Researcher: The target is a WYL domain-containing protein from Nocardioides: SGALAALREAVETATTVVITYVDNHGTRSDRVVEPVRVEGGQLVARDRRADDTRAYAVHRILDVRPAES

The starting binder is a nanobody: QVQLQESGGGLVQAGGSLRLSCAASGRTFSTYDMGWFRQAPGKEREFVAAIFSDGDFTYDADSVKGRFAISRDNAKNTVYLQMNSLKPEDTAVYYCAATDDDGLLWSPDSYDYWGQGTQVTVSS

Computed backbone of the complex, before any changes:
Amino acid sequence: SGALAALREAVETATTVVITYVDNHGTRSDRVVEPVRVEGGQLVARDRRADDTRAYAVHRILDVRPAES
Amino acid sequence: QVQLQESGGGLVQAGGSLRLSCAASGRTFSTYDMGWFRQAPGKEREFVAAIFSDGDFTYDADSVKGRFAISRDNAKNTVYLQMNSLKPEDTAVYYCAATDDDGLLWSPDSYDYWGQGTQVTVSS
């Protein structure tokens, strides 16, 4: 899909993106992340503000767009 | 509240197989992401595998990839860890864990509820 392709491109180019993510309770939020890798249907990404690495289920990502420059 | 109880541990020879079960109590099991962790003597608790509440999506630690498989049965409120091609270095106490918040599923700090653990011992 387009979202998966955009995530893989962001990993290759070290591009920060904004993802729209739906949590376990159905709550939607936007997350600013630096993709590290996509593996097994999961996005591994760094949250630069928290200096932390997280794993996001790709099937829960509704949208991927570049961070504003 | 969620209460977790592991079972299925024991002594097995290298190359053998074992299936761990984690029974959960609670009506909201279906919204929980679940994980398995293990702790060998003198080492820190190590991530093994996680499964999202959706059931079809899993993530395995590199050290067990291709050998272990996590699965869940929401009708039975149970998570499983199928362990194949066991090695002596897999010897540890195995813990089941649950969370319904977002966060790193391979980090113990992301999990709110833990079982008591079940011992797995792999002999050479």

How does it sit on the target?

Modeller: The predictions give it no reliable placement. All structures and binding outcomes here are computed, with none measured. Numbering runs sequentially along each chain, without an antibody scheme.

Researcher: The first trial changes the binder's phenylalanine 52 to leucine, in CDR2, with no known contacts to go on. Would that hurt the predicted grip?

Modeller: Yes, it is predicted to weaken binding. The placement stays uncertain, so contacts cannot explain why.

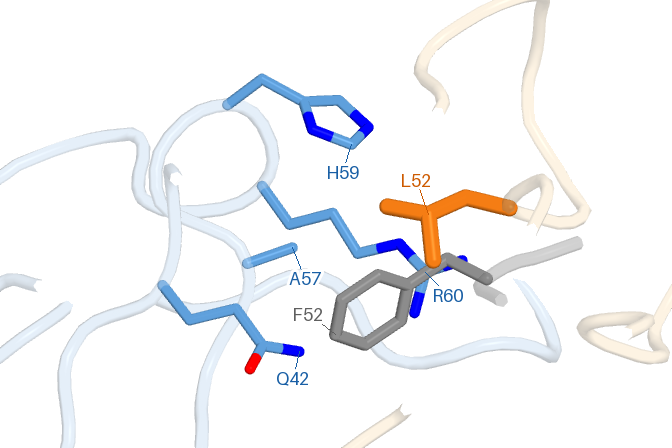
Phenylalanine 52 to leucine, with the old side chain gray, the new one orange, and target Gln42, Ala57, His59 and Arg60 blue. These views use one predicted model apiece and draw its polar contacts as dashes; the text follows the consensus of the predictions, so the two can differ.

Researcher: What is the net effect of changing that same phenylalanine 52 to glycine?

Modeller: A net loss in predicted binding, again without a dependable pose. Both smaller replacements do worse, which suggests the aromatic ring is useful.

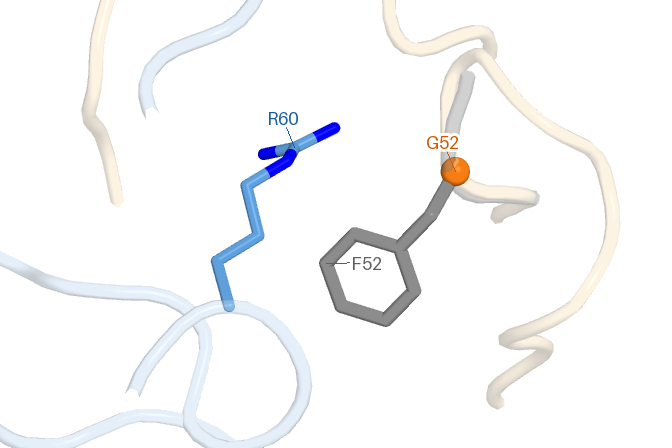
Phenylalanine 52 to glycine near target Arg60, with the old binder laid onto the new pose.

Researcher: Is phenylalanine 57 to threonine, another CDR2 position without assignable contacts, a downgrade?

Modeller: No, essentially a lateral move in the predictions. The pose remains unresolved, and the starting design is still the running best.

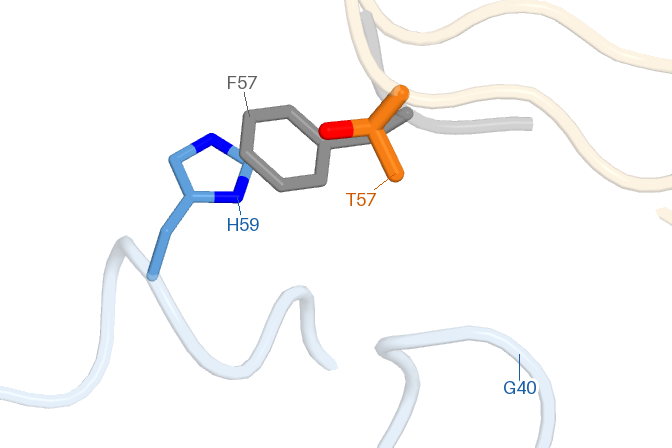
Phenylalanine 57 to threonine, with target Gly40 and His59.

Researcher: In CDR3, where contacts are equally uncertain, could aspartate 100 to arginine weaken the modelled interaction?

Modeller: Yes, it is expected to. Reversing the charge or adding bulk may be unfavorable, but there is no trustworthy pose to show how.

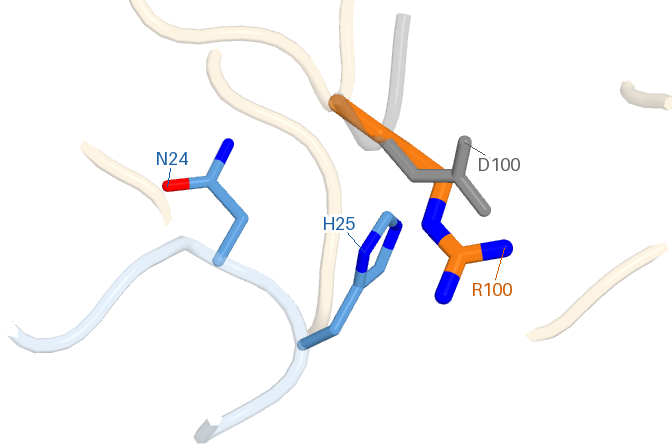
Aspartate 100 to arginine, with target Asn24 and His25.

Researcher: Back in CDR2, would phenylalanine 57 to tyrosine hurt the predicted grip?

Modeller: No, predicted binding improves, and this becomes the running best. The binder now has a credible pose, with Tyr57 against target His59. Since tyrosine adds only a hydroxyl, a ring with a polar tip seems to suit this site, although no hydrogen bond from it to the target appears.

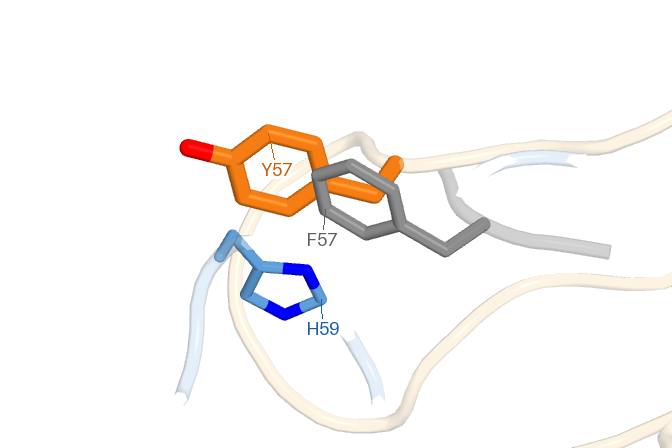
Phenylalanine 57 to tyrosine, with target His59.

Researcher: In that pose, CDR2's Asp54 touches and hydrogen-bonds to target His59, and forms a salt bridge with target Arg60. What is the net effect of aspartate 54 to valine?

Modeller: A large loss in predicted binding. The placement becomes uncertain again, probably because nonpolar valine can supply neither the hydrogen bond nor the negative charge.

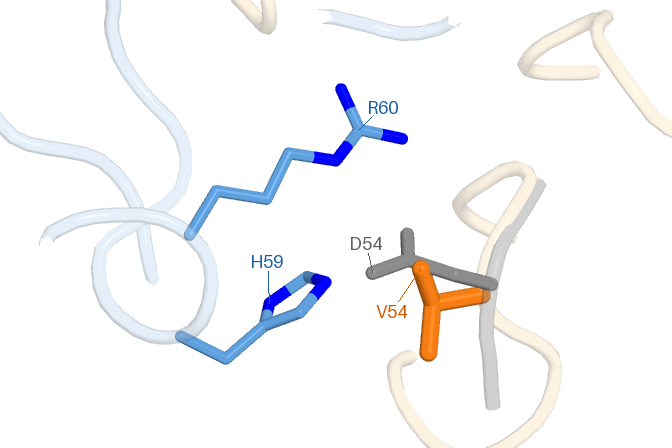
Aspartate 54 to valine, laid onto the earlier design's pose, with target His59 and Arg60.

Researcher: The binder's Tyr59, also in CDR2, rests against target Gly40. Should tyrosine 59 to isoleucine count as a downgrade?

Modeller: Yes, a predicted downgrade, with no settled pose. A flat ring may cover the exposed backbone of a glycine better than a shorter, branched side chain can.

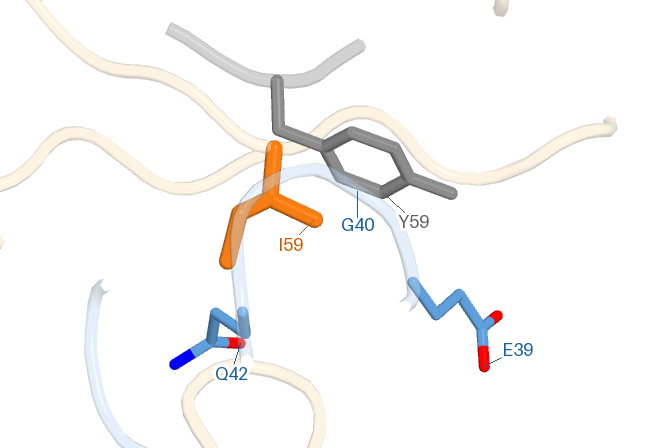
Tyrosine 59 to isoleucine, with target Glu39, Gly40 and Gln42.

Researcher: CDR3's Gly103 makes a backbone hydrogen bond to target Gln42. Could glycine 103 to leucine weaken the modelled interaction?

Modeller: Unlikely; it is predicted to strengthen it, and the mutation is carried forward. Leu103 keeps that bond, while the binder's neighboring Asp102 gains contact with target Tyr56. Leucine allows fewer backbone shapes than glycine, so it may steady the loop against the target's strands.

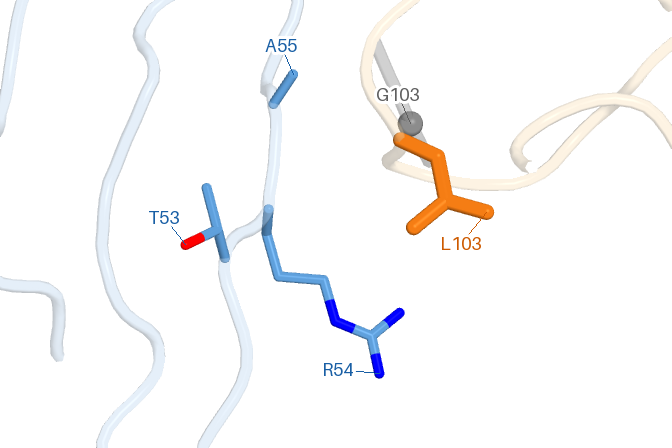
Glycine 103 to leucine, with target Thr53, Arg54 and Ala55.

Researcher: Besides touching Tyr56, that Asp102 forms a salt bridge with target Arg31 and a backbone-to-backbone hydrogen bond with target Ala55. Would aspartate 102 to threonine hurt the predicted grip?

Modeller: Yes, computed binding weakens greatly. Thr102 only grazes Ala55, and the binder's Asp100 loses its packing against target Asn24. The salt bridge likely anchors this stretch of CDR3, which neutral threonine cannot do.

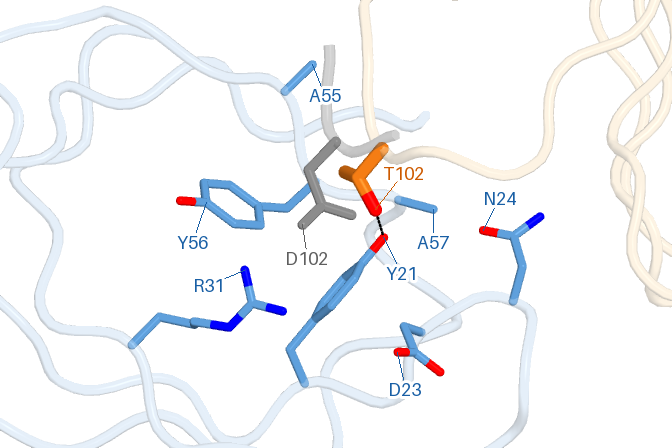
Aspartate 102 to threonine, with target Tyr21, Asp23, Asn24, Arg31, Ala55, Tyr56 and Ala57.

Researcher: In CDR1, Asp33 hydrogen-bonds to target Asn24 and forms a salt bridge with target Arg60. What is the net result of aspartate 33 to serine?

Modeller: A large predicted loss, leaving no reliable placement. Serine is shorter and uncharged, so it probably fails to hold the arginine on the target's helix.

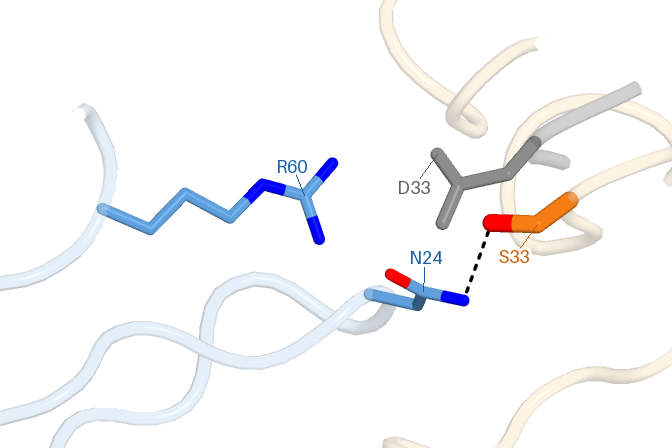
Aspartate 33 to serine, with target Asn24 and Arg60.

Researcher: Nearby in CDR1, Thr31 makes a backbone hydrogen bond to target Asn24. Is threonine 31 to isoleucine a downgrade?

Modeller: No, a predicted upgrade, and it joins the running best. Ile31 makes the same bond and nothing new, so the contacts do not explain the gain.

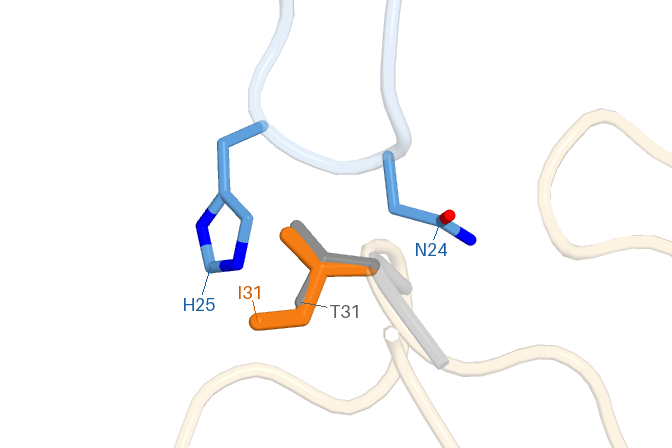
Threonine 31 to isoleucine, with target Asn24 and His25.

Researcher: Returning to the binder's Asp33, which links target Asn24 and Arg60, could aspartate 33 to asparagine weaken the modelled interaction?

Modeller: Yes, it is expected to weaken it severely. Asn33 keeps the hydrogen bond but loses the salt bridge. Elsewhere, binder Asp102 gains packing and a hydrogen bond with target Tyr21, while binder Asp100 stops packing against Asn24. Asparagine is nearly aspartate's size, so together with the serine result this points to the charge as what matters.

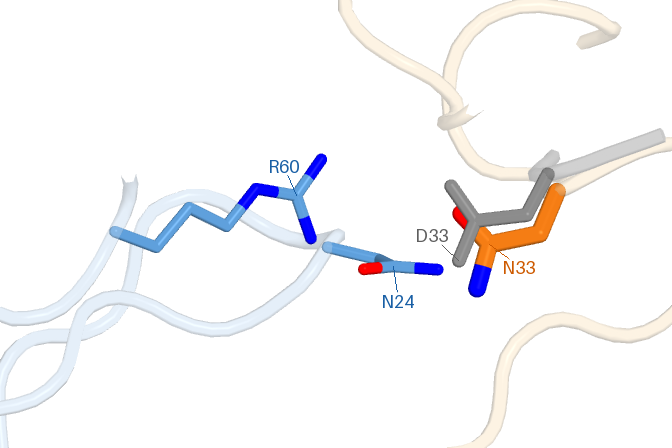
Aspartate 33 to asparagine, with target Asn24 and Arg60.

Researcher: The binder's Tyr57 lies against target His59. Would tyrosine 57 to proline hurt the predicted grip?

Modeller: Yes, predicted binding falls sharply. Pro57 still touches His59, so contact alone does not account for it. Proline lacks the broad, polar-tipped ring and may also strain the CDR2 backbone.

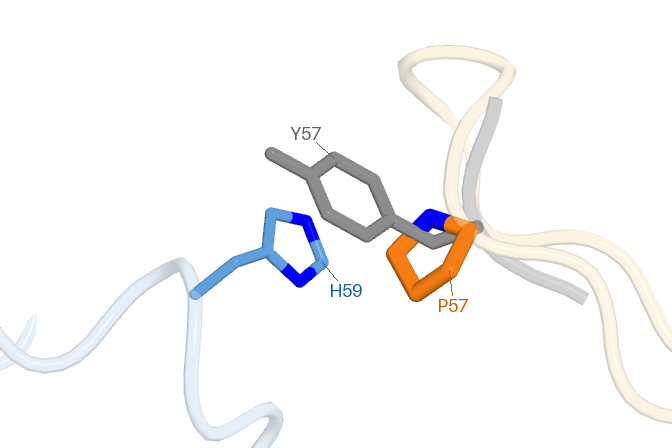
Tyrosine 57 to proline, with target His59.

Researcher: The binder's Ile31 has just its backbone bond to target Asn24. What is the net effect of isoleucine 31 to tyrosine?

Modeller: A net loss in computed binding, even though Tyr31 keeps that bond and adds contact with target His25. The large ring may fit awkwardly beside this target loop; an extra contact need not be a favorable one.

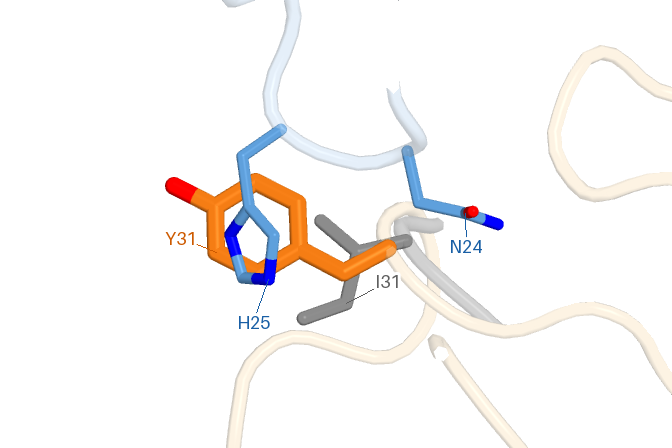
Isoleucine 31 to tyrosine, with target Asn24 and His25.

Researcher: CDR3's Thr99 only brushes target Asn24. Should threonine 99 to leucine be considered a downgrade?

Modeller: No, the predictions make it a lateral move, and threonine stays. Leu99 is just as marginal to the interface, which may explain the tolerance, although binder Asp100 loses its packing against Asn24.

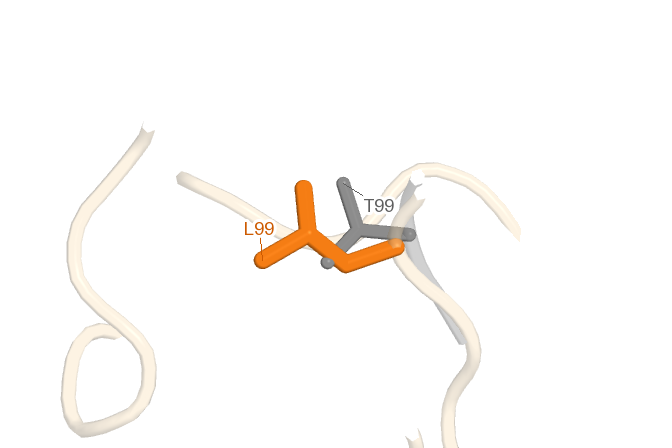
Threonine 99 to leucine, with no target residue close enough to draw.

Researcher: CDR3's Leu105 sits against target Gln42 and makes a backbone hydrogen bond to it. Could leucine 105 to asparagine weaken the modelled interaction?

Modeller: Yes, the predicted weakening is large, and the pose becomes unreliable. Leucine's nonpolar side chain probably seats the backbone for that bond, a job polar asparagine would do poorly.

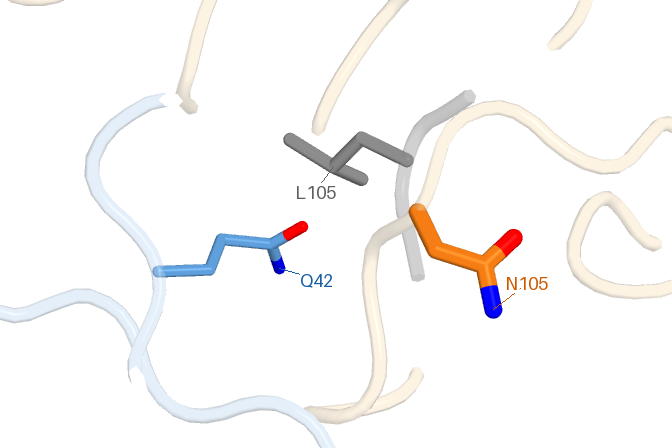
Leucine 105 to asparagine, laid onto the earlier design's pose, with target Gln42.

Researcher: Its neighbor Leu104 contacts target Val44 and Ala55. Would leucine 104 to proline hurt the predicted grip?

Modeller: No, it is predicted to improve it, and this becomes the running best. Pro104 keeps only the Ala55 contact, while binder Tyr59 gains a hydrogen bond to target Glu39. Proline may hold CDR3 in a suitable shape and let the binder settle a little differently.

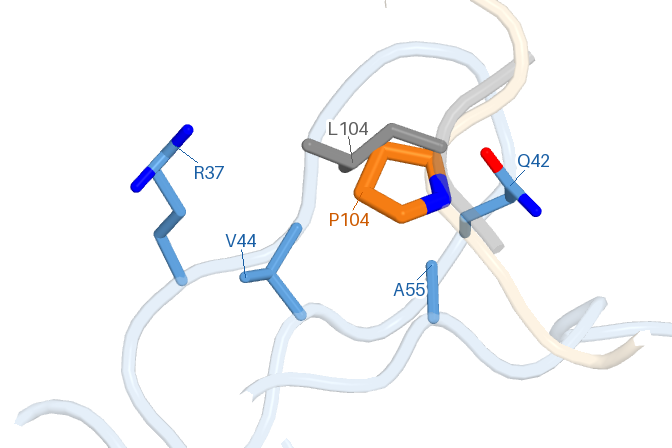
Leucine 104 to proline, with target Arg37, Gln42, Val44 and Ala55.

Researcher: CDR3's Ser107 has no consistent contact with the target. What is the net effect of serine 107 to aspartate?

Modeller: Essentially none on predicted binding, so serine stays. Asp107 finds no lasting partner either, and its charge probably lies outside the interface.

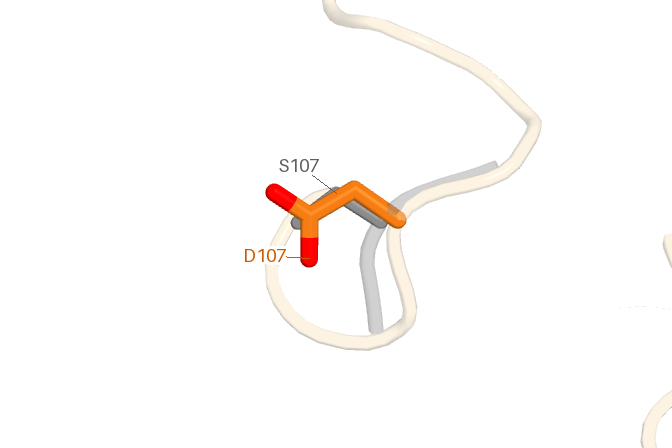
Serine 107 to aspartate, with no target residue near enough to show.

Researcher: Which design is best overall?

Modeller: The one combining threonine 31 to isoleucine, phenylalanine 57 to tyrosine, glycine 103 to leucine and leucine 104 to proline: QVQLQESGGGLVQAGGSLRLSCAASGRTFSIYDMGWFRQAPGKEREFVAAIFSDGDYTYDADSVKGRFAISRDNAKNTVYLQMNSLKPEDTAVYYCAATDDDLPLWSPDSYDYWGQGTQVTVSS

It is predicted to bind far better than the start, with a confidently modelled interface.

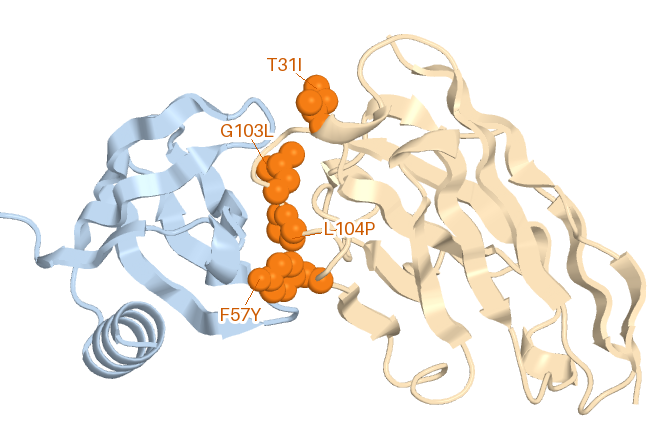
The whole final complex, with the target pale blue, the binder pale orange and the side chains that differ from the start as orange spheres.

Researcher: What does this target want from a binder?

Modeller: The predictions favor negative charges facing its arginines: binder Asp33 and Asp54 at target Arg60, and binder Asp102 at target Arg31. Binder Ser53 adds a hydrogen bond to Arg60, while binder Asp100 meets the target loop at Asn24 and His25.

They also favor aromatic rings in CDR2, with Phe52 against target Gln42, Ala57 and His59, Tyr57 against target His59, and Tyr59 at target Glu39 and Gly40. In CDR3 they prefer a nonpolar, probably stiffer stretch of Leu103, Pro104 and Leu105, with backbone hydrogen bonds to target Gln42. Binder Trp106 covers target Glu39 and Val44, though neither it nor Ser53 is tested by a mutation. At binder position 31, isoleucine does better than threonine or tyrosine.

The predictions argue against neutralizing the binder's salt-bridging aspartates, shrinking its rings at 52 or 59, or placing proline at 57, arginine at 100 or asparagine at 105. The mutations tried at its peripheral positions 99 and 107 make little predicted difference.